# Editing a minibinder against a Bacillota transcriptional repressor

The target was a transcriptional repressor from Bacillota, or possibly one domain of it.

Target sequence: MDTDNLKNMLIEADIRPTFQRLKILEYLNLNHTHPTVDEIYINLCPIIPTLSKTTVYNTLKSFVKANIVDEIKIENTEIRYDIITEPHGHFKCKKCGTIYNFHFPYNLVDSEDLKDFEIDSKNIYLSGTCPKCQDADI

The site centered on a target loop, Pro49 to Ser52, and the following helix, which carried Lys53, Thr54, Thr55, Tyr57 and Asn58. Around these lay Gln20, Val37, Asp38 and another loop, Glu75 to Ile79. The binder was a helical protein of 82 residues that faced the site with its second and third helices.

Starting binder: MSELLRELYQLLDEARQLGSWEAVEENAEYFESRKNQLEEIAKGQPEDYAEALSLLAQINAAMDRGYEAHEAEMRSRRLRNQ

The predicted pose of the binder on its target:
Amino acid sequence: MDTDNLKNMLIEADIRPTFQRLKILEYLNLNHTHPTVDEIYINLCPIIPTLSKTTVYNTLKSFVKANIVDEIKIENTEIRYDIITEPHGHFKCKKCGTIYNFHFPYNLVDSEDLKDFEIDSKNIYLSGTCPKCQDADI
Amino acid sequence: MSELLRELYQLLDEARQLGSWEAVEENAEYFESRKNQLEEIAKGQPEDYAEALSLLAQINAAMDRGYEAHEAEMRSRRLRNQ
Repeated sequence: MDTDNLKNMLIEADIRPTFQRLKILEYLNLNHTHPTVDEIYINLCPIIPTLSKTTVYNTLKSFVKANIVDEIKIENTEIRYDIITEPHGHFKCKKCGTIYNFHFPYNLVDSEDLKDFEIDSKNIYLSGTCPKCQDADI
Repeated sequence: MSELLRELYQLLDEARQLGSWEAVEENAEYFESRKNQLEEIAKGQPEDYAEALSLLAQINAAMDRGYEAHEAEMRSRRLRNQ
């Protein structure tokens, strides 16, 4: 996703696209490492000398509220963040516990029961047995 | 002392008077807007730029002390809930 699309994401969410906010969002768009506040801060402070950890945290909080960024909470670890560029889903293997991410077309979940509803987000949660655990049954 | 530096010292004083993370969080947009405005002015006043950056860094440090305390408390709560 290019910079103009990132700027439009912020404008559509009623978030003023300041230089710092755009750089934080751009960092997440280019780096799918699920970073923490501290990791984002450390990598951006050479580019933005006046950046504070408070600014990074509050920016991410506003992005999460606007459904631009996802909070990733892994038990007993720091909160991590990932940009939401398209609808995505999570598959959890019941045997090994691994969580796999996948993307799906935006129109995948379309229902006449939701006609005239304004849908702000789509999320799919699946559970089952991953291919690796299926092969181990042999 | 220039008007820019006077405003930066006032903003630093305001940041130091925030007594809780809740106060920092409630005022974060105000401080962000003011820091960006004053940094932009500072870019046009090279004679004050170095001192302005030092003051902006002090404002950040004042607010980040609240963030660090909050994050440490949240980490402690996560560990106790395992």

All structures and binding effects described here were computed rather than measured. Each trial edited the running best, initially the starting binder, and was compared with it.

## Trial 1: p.Ala28Val and p.Glu68Trp

Ala28, on binder helix 2, rested against target Asn58. Glu68, on helix 3, formed a salt bridge with target Lys53 near the like-charged Asp38. Swapping in valine and tryptophan was predicted to leave a far weaker binder.

The variant could not be placed reliably on the target. Crowding or the loss of the salt bridge may have been responsible, but neither edit was tested alone. Both were dropped.

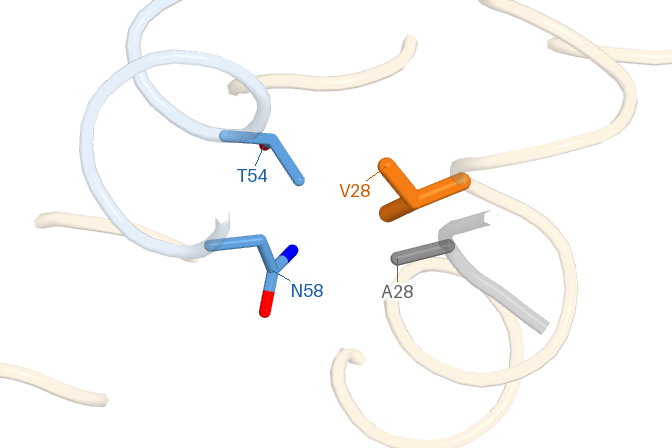
The p.Ala28Val edit beside target Thr54 and Asn58, with the old side chain gray, the new one orange and target residues blue. Each close-up shows one of several predicted models, with close polar atoms joined by dashes; the text counts only contacts that most of the models share.

## Trial 2: p.Glu39Tyr

Glu39, on binder helix 2, lay against target Thr50 and hydrogen-bonded to it. With tyrosine there, predicted binding went up, and the edit was carried forward.

Tyr39 covered both Pro49 and Thr50 of the target, and a flat ring probably suited the proline's nonpolar surface. Binder Lys35 and Asn36 also gained hydrogen bonds to Thr50, although Ala28, Asn60 and Met63 gave up contacts, so the benefit may have involved a wider resettling.

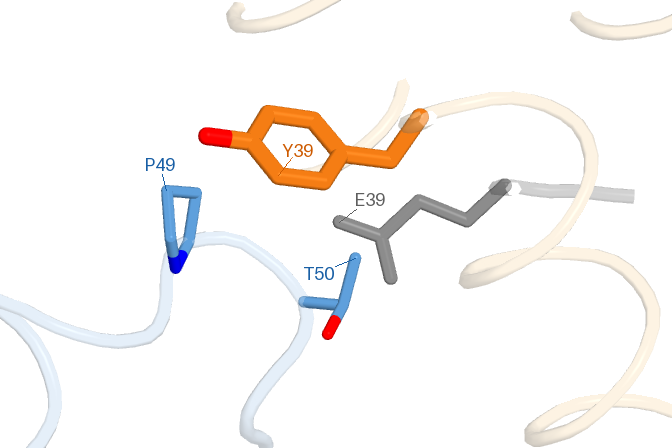
The p.Glu39Tyr edit with target Pro49 and Thr50.

## Trial 3: p.Glu32Asp

In the running best, Glu32 on helix 2 touched target Thr55 without a hydrogen bond. Shortening it to aspartate was expected to raise affinity, and this variant became the running best.

Asp32 kept the contact and added a hydrogen bond to Thr55. Since the charge was unchanged, the shorter, less flexible side chain probably held its carboxylate in a better position for the threonine hydroxyl.

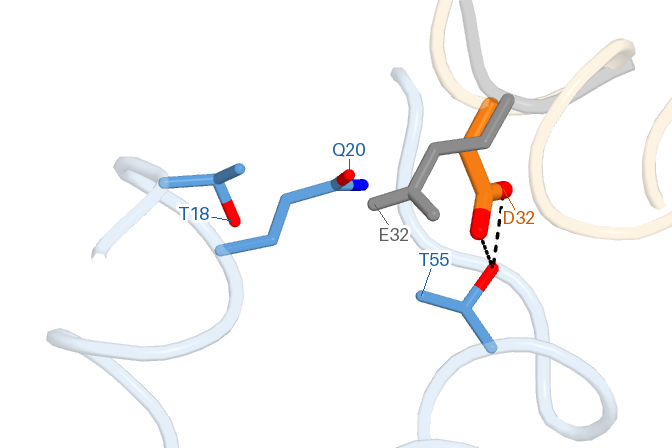
The p.Glu32Asp edit with target Thr18, Gln20 and Thr55.

## Trial 4: p.Asn36His and p.Tyr39Gly

On binder helix 2, Asn36 hydrogen-bonded to target Gln20 and Thr50, while Tyr39 lay over Pro49 and Thr50. Histidine and glycine in their places left a weaker binder in the prediction and were not kept.

Both new residues only grazed Thr50. Glycine offers no side chain for packing and tends to loosen helices, but the lost hydrogen bonds at position 36 could have mattered as much.

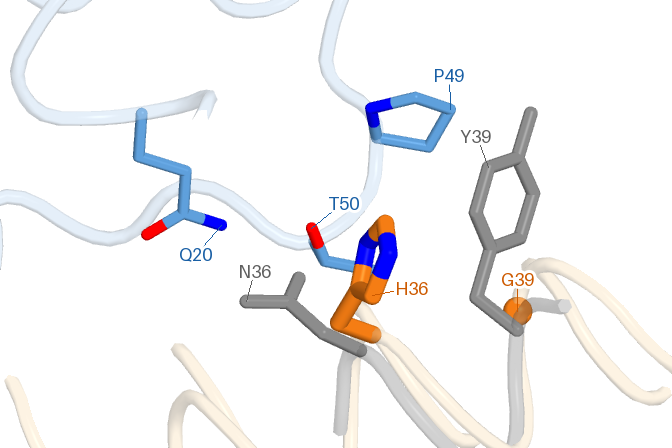
The p.Asn36His and p.Tyr39Gly edits with target Gln20, Pro49 and Thr50.

## Trial 5: p.Asp32Tyr

Binder Asp32 sat against target Thr55 and shared a hydrogen bond with it. With tyrosine substituted, computed binding fell sharply, so aspartate stayed.

Tyr32 left Thr55, reaching target Thr18 and Gln20 and hydrogen-bonding to Thr18. The ring was probably too large for the space beside Thr55, and its new contacts apparently did not replace the old ones.

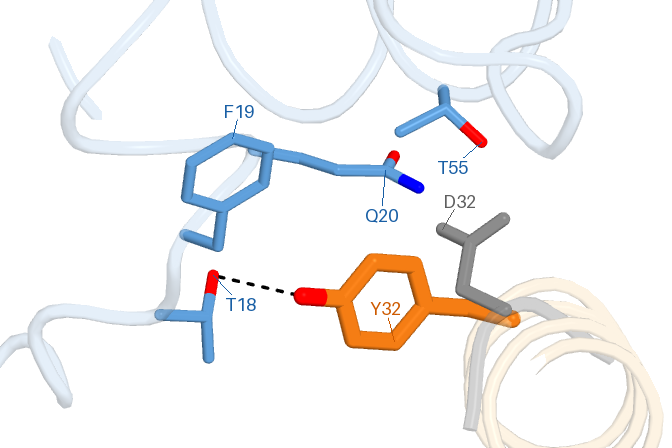
The p.Asp32Tyr edit with target Thr18, Phe19, Gln20 and Thr55.

## Trial 6: p.Trp21Tyr

Trp21, on binder helix 2, leaned on target Thr54 and Tyr57. Tyrosine at this position was expected to lower affinity, and tryptophan was retained.

Tyr21 still met Tyr57 and gained a hydrogen bond to Asn58, but it lost Thr54, which binder Val24 now touched. The broader tryptophan ring probably spanned this face of the target helix more effectively.

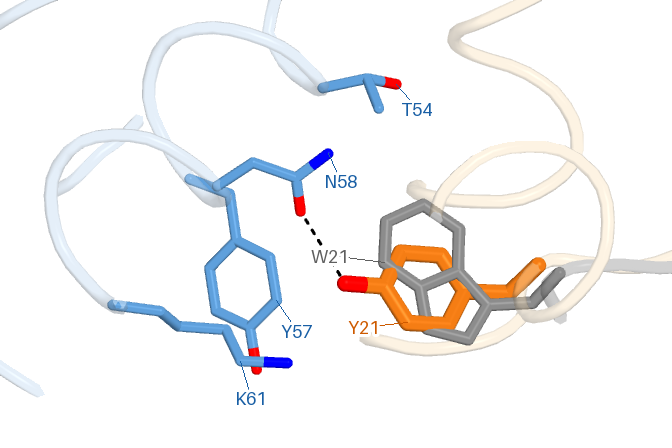
The p.Trp21Tyr edit with target Thr54, Tyr57, Asn58 and Lys61.

## Trial 7: p.Asn60Leu

Asn60, on binder helix 3, hydrogen-bonded to the backbone of target Pro49 and Leu51 and touched Ser52. Swapping in leucine gave a far weaker predicted binder, which was set aside.

No dependable arrangement of the complex emerged. Leucine resembles asparagine in size, but its side chain cannot form hydrogen bonds, so it probably left the loop's polar backbone without a partner.

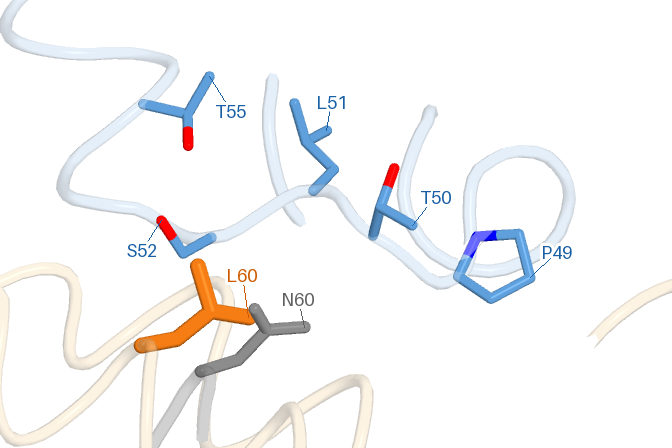
The p.Asn60Leu variant laid onto the earlier design's pose, with target Pro49, Thr50, Leu51, Ser52 and Thr55.

## Trial 8: p.Glu68Asp and p.Leu79Lys

On binder helix 3, Glu68 paired with target Lys53 close to Asp38, while Leu79 had no lasting contact. With aspartate and lysine, modelled binding stayed about level, and neither edit was adopted.

Asp68 preserved both the salt bridge and the closeness to Asp38, and Lys79 merely brushed target Asn76. Binder Val24 and Met63 also came against Thr54. Either acid seemed able to serve Lys53.

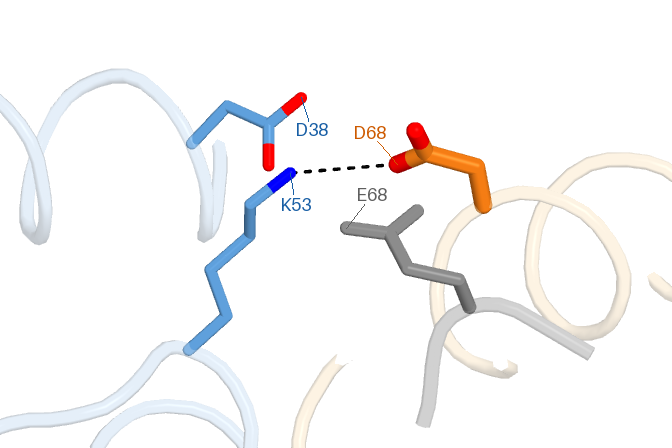
The p.Glu68Asp edit with target Asp38 and Lys53.

## Trial 9: p.Trp21Ser and p.Tyr67Met

Binder Trp21 covered target Thr54 and Tyr57, and Tyr67, on helix 3, nestled against Val37, Lys53 and Tyr57. Replacing them with serine and methionine was expected to lower affinity greatly, so both rings stayed.

Ser21 made no consistent contact, and Met67 reached Thr54 and Tyr57 but not Val37 or Lys53. Binder Glu68 lost its salt bridge, though Val24 and Met63 gained packing against Thr54. The loss of aromatic surface was a likely cause, with each edit's share unknown.

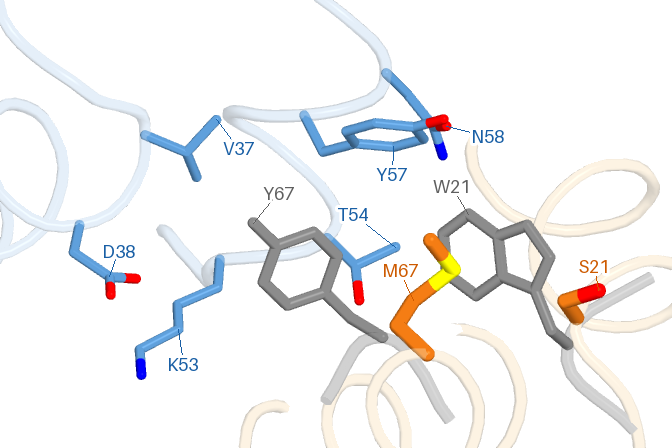
The p.Tyr67Met and p.Trp21Ser edits with target Val37, Asp38, Lys53, Thr54, Tyr57 and Asn58.

## Trial 10: p.Gln17Ala and p.Met63Ile

Gln17, on binder helix 1, had no regular partner on the target. Met63, on helix 3, made a backbone hydrogen bond to target Thr54. Swapping in alanine and isoleucine left an about equally good binder in the prediction, and the running best was unchanged.

Ala17 also stayed out of the interface. Ile63 and binder Val24 settled against Thr54, while Asn36 lost its hydrogen bond to target Gln20. These changes may have offset each other.

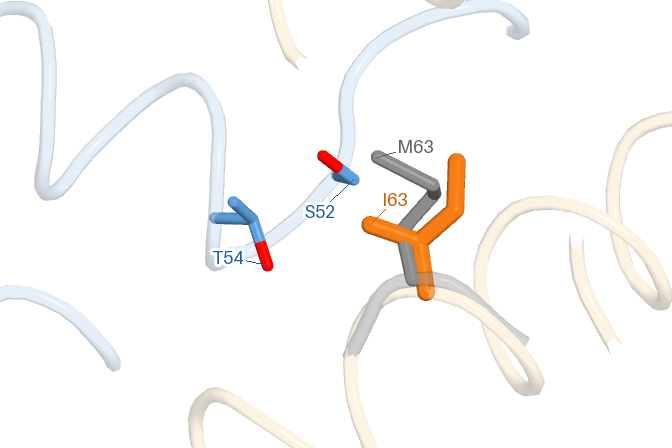
The p.Met63Ile edit with target Ser52 and Thr54.

## Trial 11: p.Glu25Gln and p.Met63Ile

Glu25, on binder helix 2, formed a salt bridge with target Lys61, and Met63 had its backbone hydrogen bond to Thr54. With glutamine and isoleucine, predicted binding rose, and both edits were carried forward.

Gln25 traded the salt bridge for a hydrogen bond to target Asn58, and Ile63 rested on Thr54. A salt bridge between binder Glu29 and target Arg21 also disappeared. Because Ile63 had brought no clear gain alongside Ala17, the neutral amide at position 25 was the likelier contributor, although the edits may have worked together.

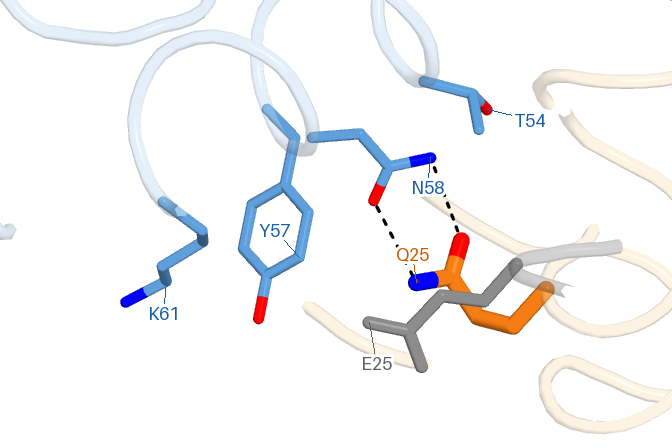
The p.Glu25Gln edit with target Thr54, Tyr57, Asn58 and Lys61.

## Trial 12: p.Asn60Met

Binder Asn60 still bonded to the backbone of target Pro49 and Leu51 and touched Ser52. Methionine here was expected to lower affinity, and asparagine remained.

Met60 lay along Thr50, Leu51 and Ser52 without those hydrogen bonds, and binder Leu53 lost touch with Pro49. Together with the leucine result, this suggested that nonpolar packing could not stand in for an amide matched to the loop's backbone.

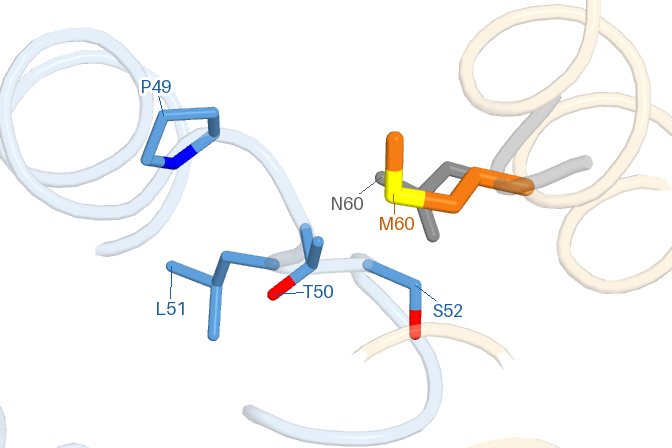
The p.Asn60Met edit with target Pro49, Thr50, Leu51 and Ser52.

## Trial 13: p.Asp32Glu and p.Asp64Pro

Binder Asp32 hydrogen-bonded to target Thr55. Asp64, on helix 3, touched Ser52 and Lys53 and bonded to the backbone of Lys53 and Thr54, as well as the Thr54 side chain. Swapping in glutamate and proline was predicted to leave a far weaker binder, and both were discarded.

Glu32 still bonded to Thr55 and binder Leu79 gained contact with Asn76, but Pro64 scarcely reached Lys53 and Thr54. Aspartate suits the exposed backbone NH groups at the start of a helix, whereas proline cannot cap them and may distort its own helix. That probably explained much of the loss, though glutamate had already fared worse than aspartate at position 32.

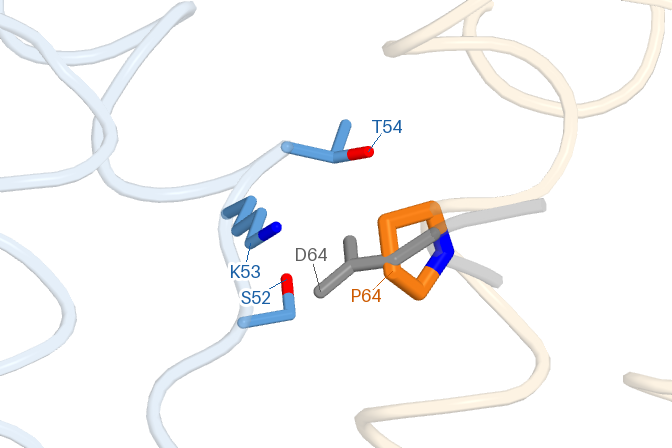
The p.Asp64Pro edit with target Ser52, Lys53 and Thr54.

## Trial 14: p.Lys35Arg

Lys35, on binder helix 2, lay against target Thr50 and hydrogen-bonded to its backbone. With arginine, computed binding hardly moved, so lysine was kept.

Arg35 held those contacts and added hydrogen bonds to Ser52 and Thr55, while binder His70 lost its bond to Tyr57. Extra hydrogen bonds may have yielded little because polar groups must give up water to form them.

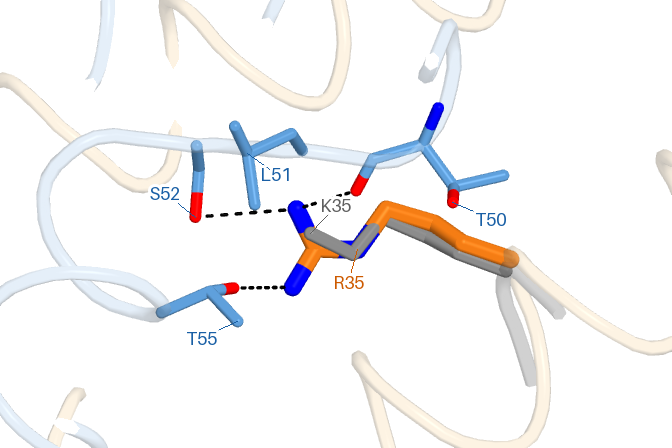
The p.Lys35Arg edit with target Thr50, Leu51, Ser52 and Thr55.

## Trial 15: p.Val24Arg

Val24, on binder helix 2, touched target Thr54. Arginine in its place was expected to leave affinity essentially intact, and the edit was not taken up.

Arg24 found no stable partner. Thr54 lost contact with binder Trp21 but gained Tyr67, so neighboring residues may have compensated for the missing valine.

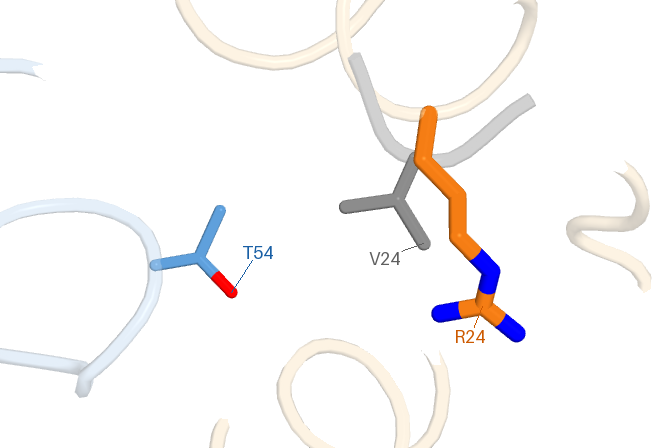
The p.Val24Arg edit with target Thr54.

## Trial 16: p.Arg75Leu

Arg75, on binder helix 3, had paired with target Glu78 in the starting design but only skimmed Thr77 in the running best. Swapping in leucine gave a binder of similar predicted strength, and arginine stayed.

Leu75 had no persistent contact, and the hydrogen bond from binder His70 to Tyr57 was again lost. Position 75 apparently contributed little by this stage.

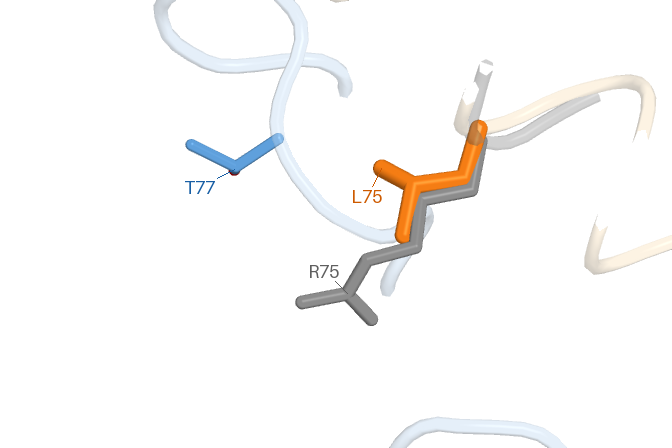
The p.Arg75Leu edit with target Thr77.

## Trial 17: p.Arg78Gln

Arg78, near the end of binder helix 3, hydrogen-bonded to the backbone of target Thr77 and rested on Ile79. With glutamine, modelled binding stayed roughly where it was, and the running best stood.

Gln78 made only glancing contact with Asn76 and Thr77. Binder Gln82 gained a hydrogen bond to Asn76, while His70 lost its bond to Tyr57. This edge of the interface seemed able to exchange contacts at little cost.

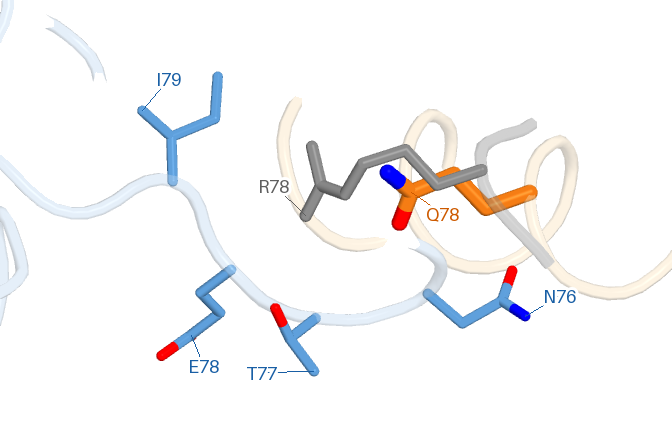
The p.Arg78Gln edit with target Asn76, Thr77, Glu78 and Ile79.

## Trial 18: p.Asn36Gln and p.Tyr39Ile

Binder Asn36 hydrogen-bonded to target Thr50, and Tyr39 covered Pro49 and Thr50. Glutamine and isoleucine were expected to leave affinity about the same and were not carried forward.

Gln36 only brushed Gln20 and Thr50, and Ile39 pressed against Thr50 alone. Unlike the earlier glycine, isoleucine may have preserved enough nonpolar bulk, but the contacts did not fully explain the tolerance.

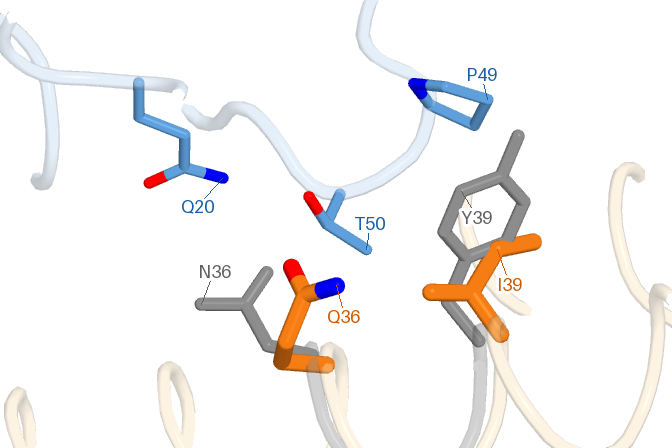
The p.Tyr39Ile and p.Asn36Gln edits with target Gln20, Pro49 and Thr50.

## The overall best design

The best design came from trial 11 and carried p.Glu25Gln, p.Glu32Asp, p.Glu39Tyr and p.Met63Ile. It was predicted to bind far better than the start, and its interface was modelled with confidence.

Final binder: MSELLRELYQLLDEARQLGSWEAVQENAEYFDSRKNQLYEIAKGQPEDYAEALSLLAQINAAIDRGYEAHEAEMRSRRLRNQ

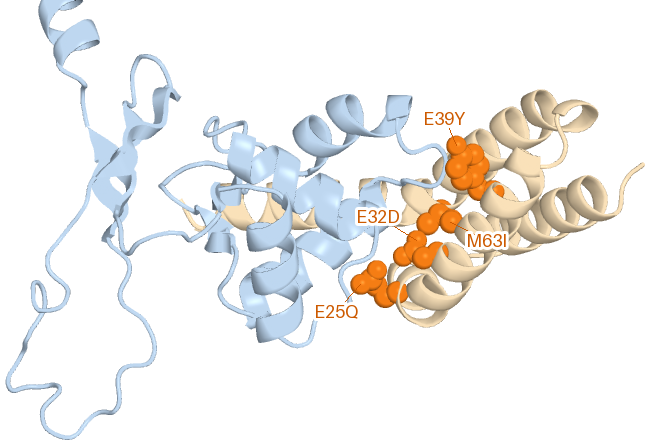
The whole final complex, with the target pale blue, the binder pale orange and side chains that differ from the start as orange spheres.

## What this target wants from a binder

At the center of the site, the predictions favored short polar side chains on the binder: Asn60 for the backbone of target Pro49 and Leu51, Asp64 for the helix start at Lys53 and Thr54, and Asp32 for Thr55. Nearby, they favored Gln25 facing target Asn58 in combination with Ile63 against Thr54.

On either side, they favored broad packing surfaces. Binder Trp21 and Tyr67 flanked target Tyr57, and Tyr39 covered Pro49 and Thr50, although isoleucine served there when paired with Gln36. Either acid at binder position 68 suited target Lys53, and either lysine or arginine at 35 suited Thr50. Binder positions 17, 24, 75, 78 and 79 tolerated the substitutions tried.

The predictions disfavored nonpolar residues at binder position 60, longer or bulkier ones at 32 and a smaller ring at 21. They also argued against Val28 with Trp68, His36 with Gly39, Ser21 with Met67, and Glu32 with Pro64, each judged as a pair.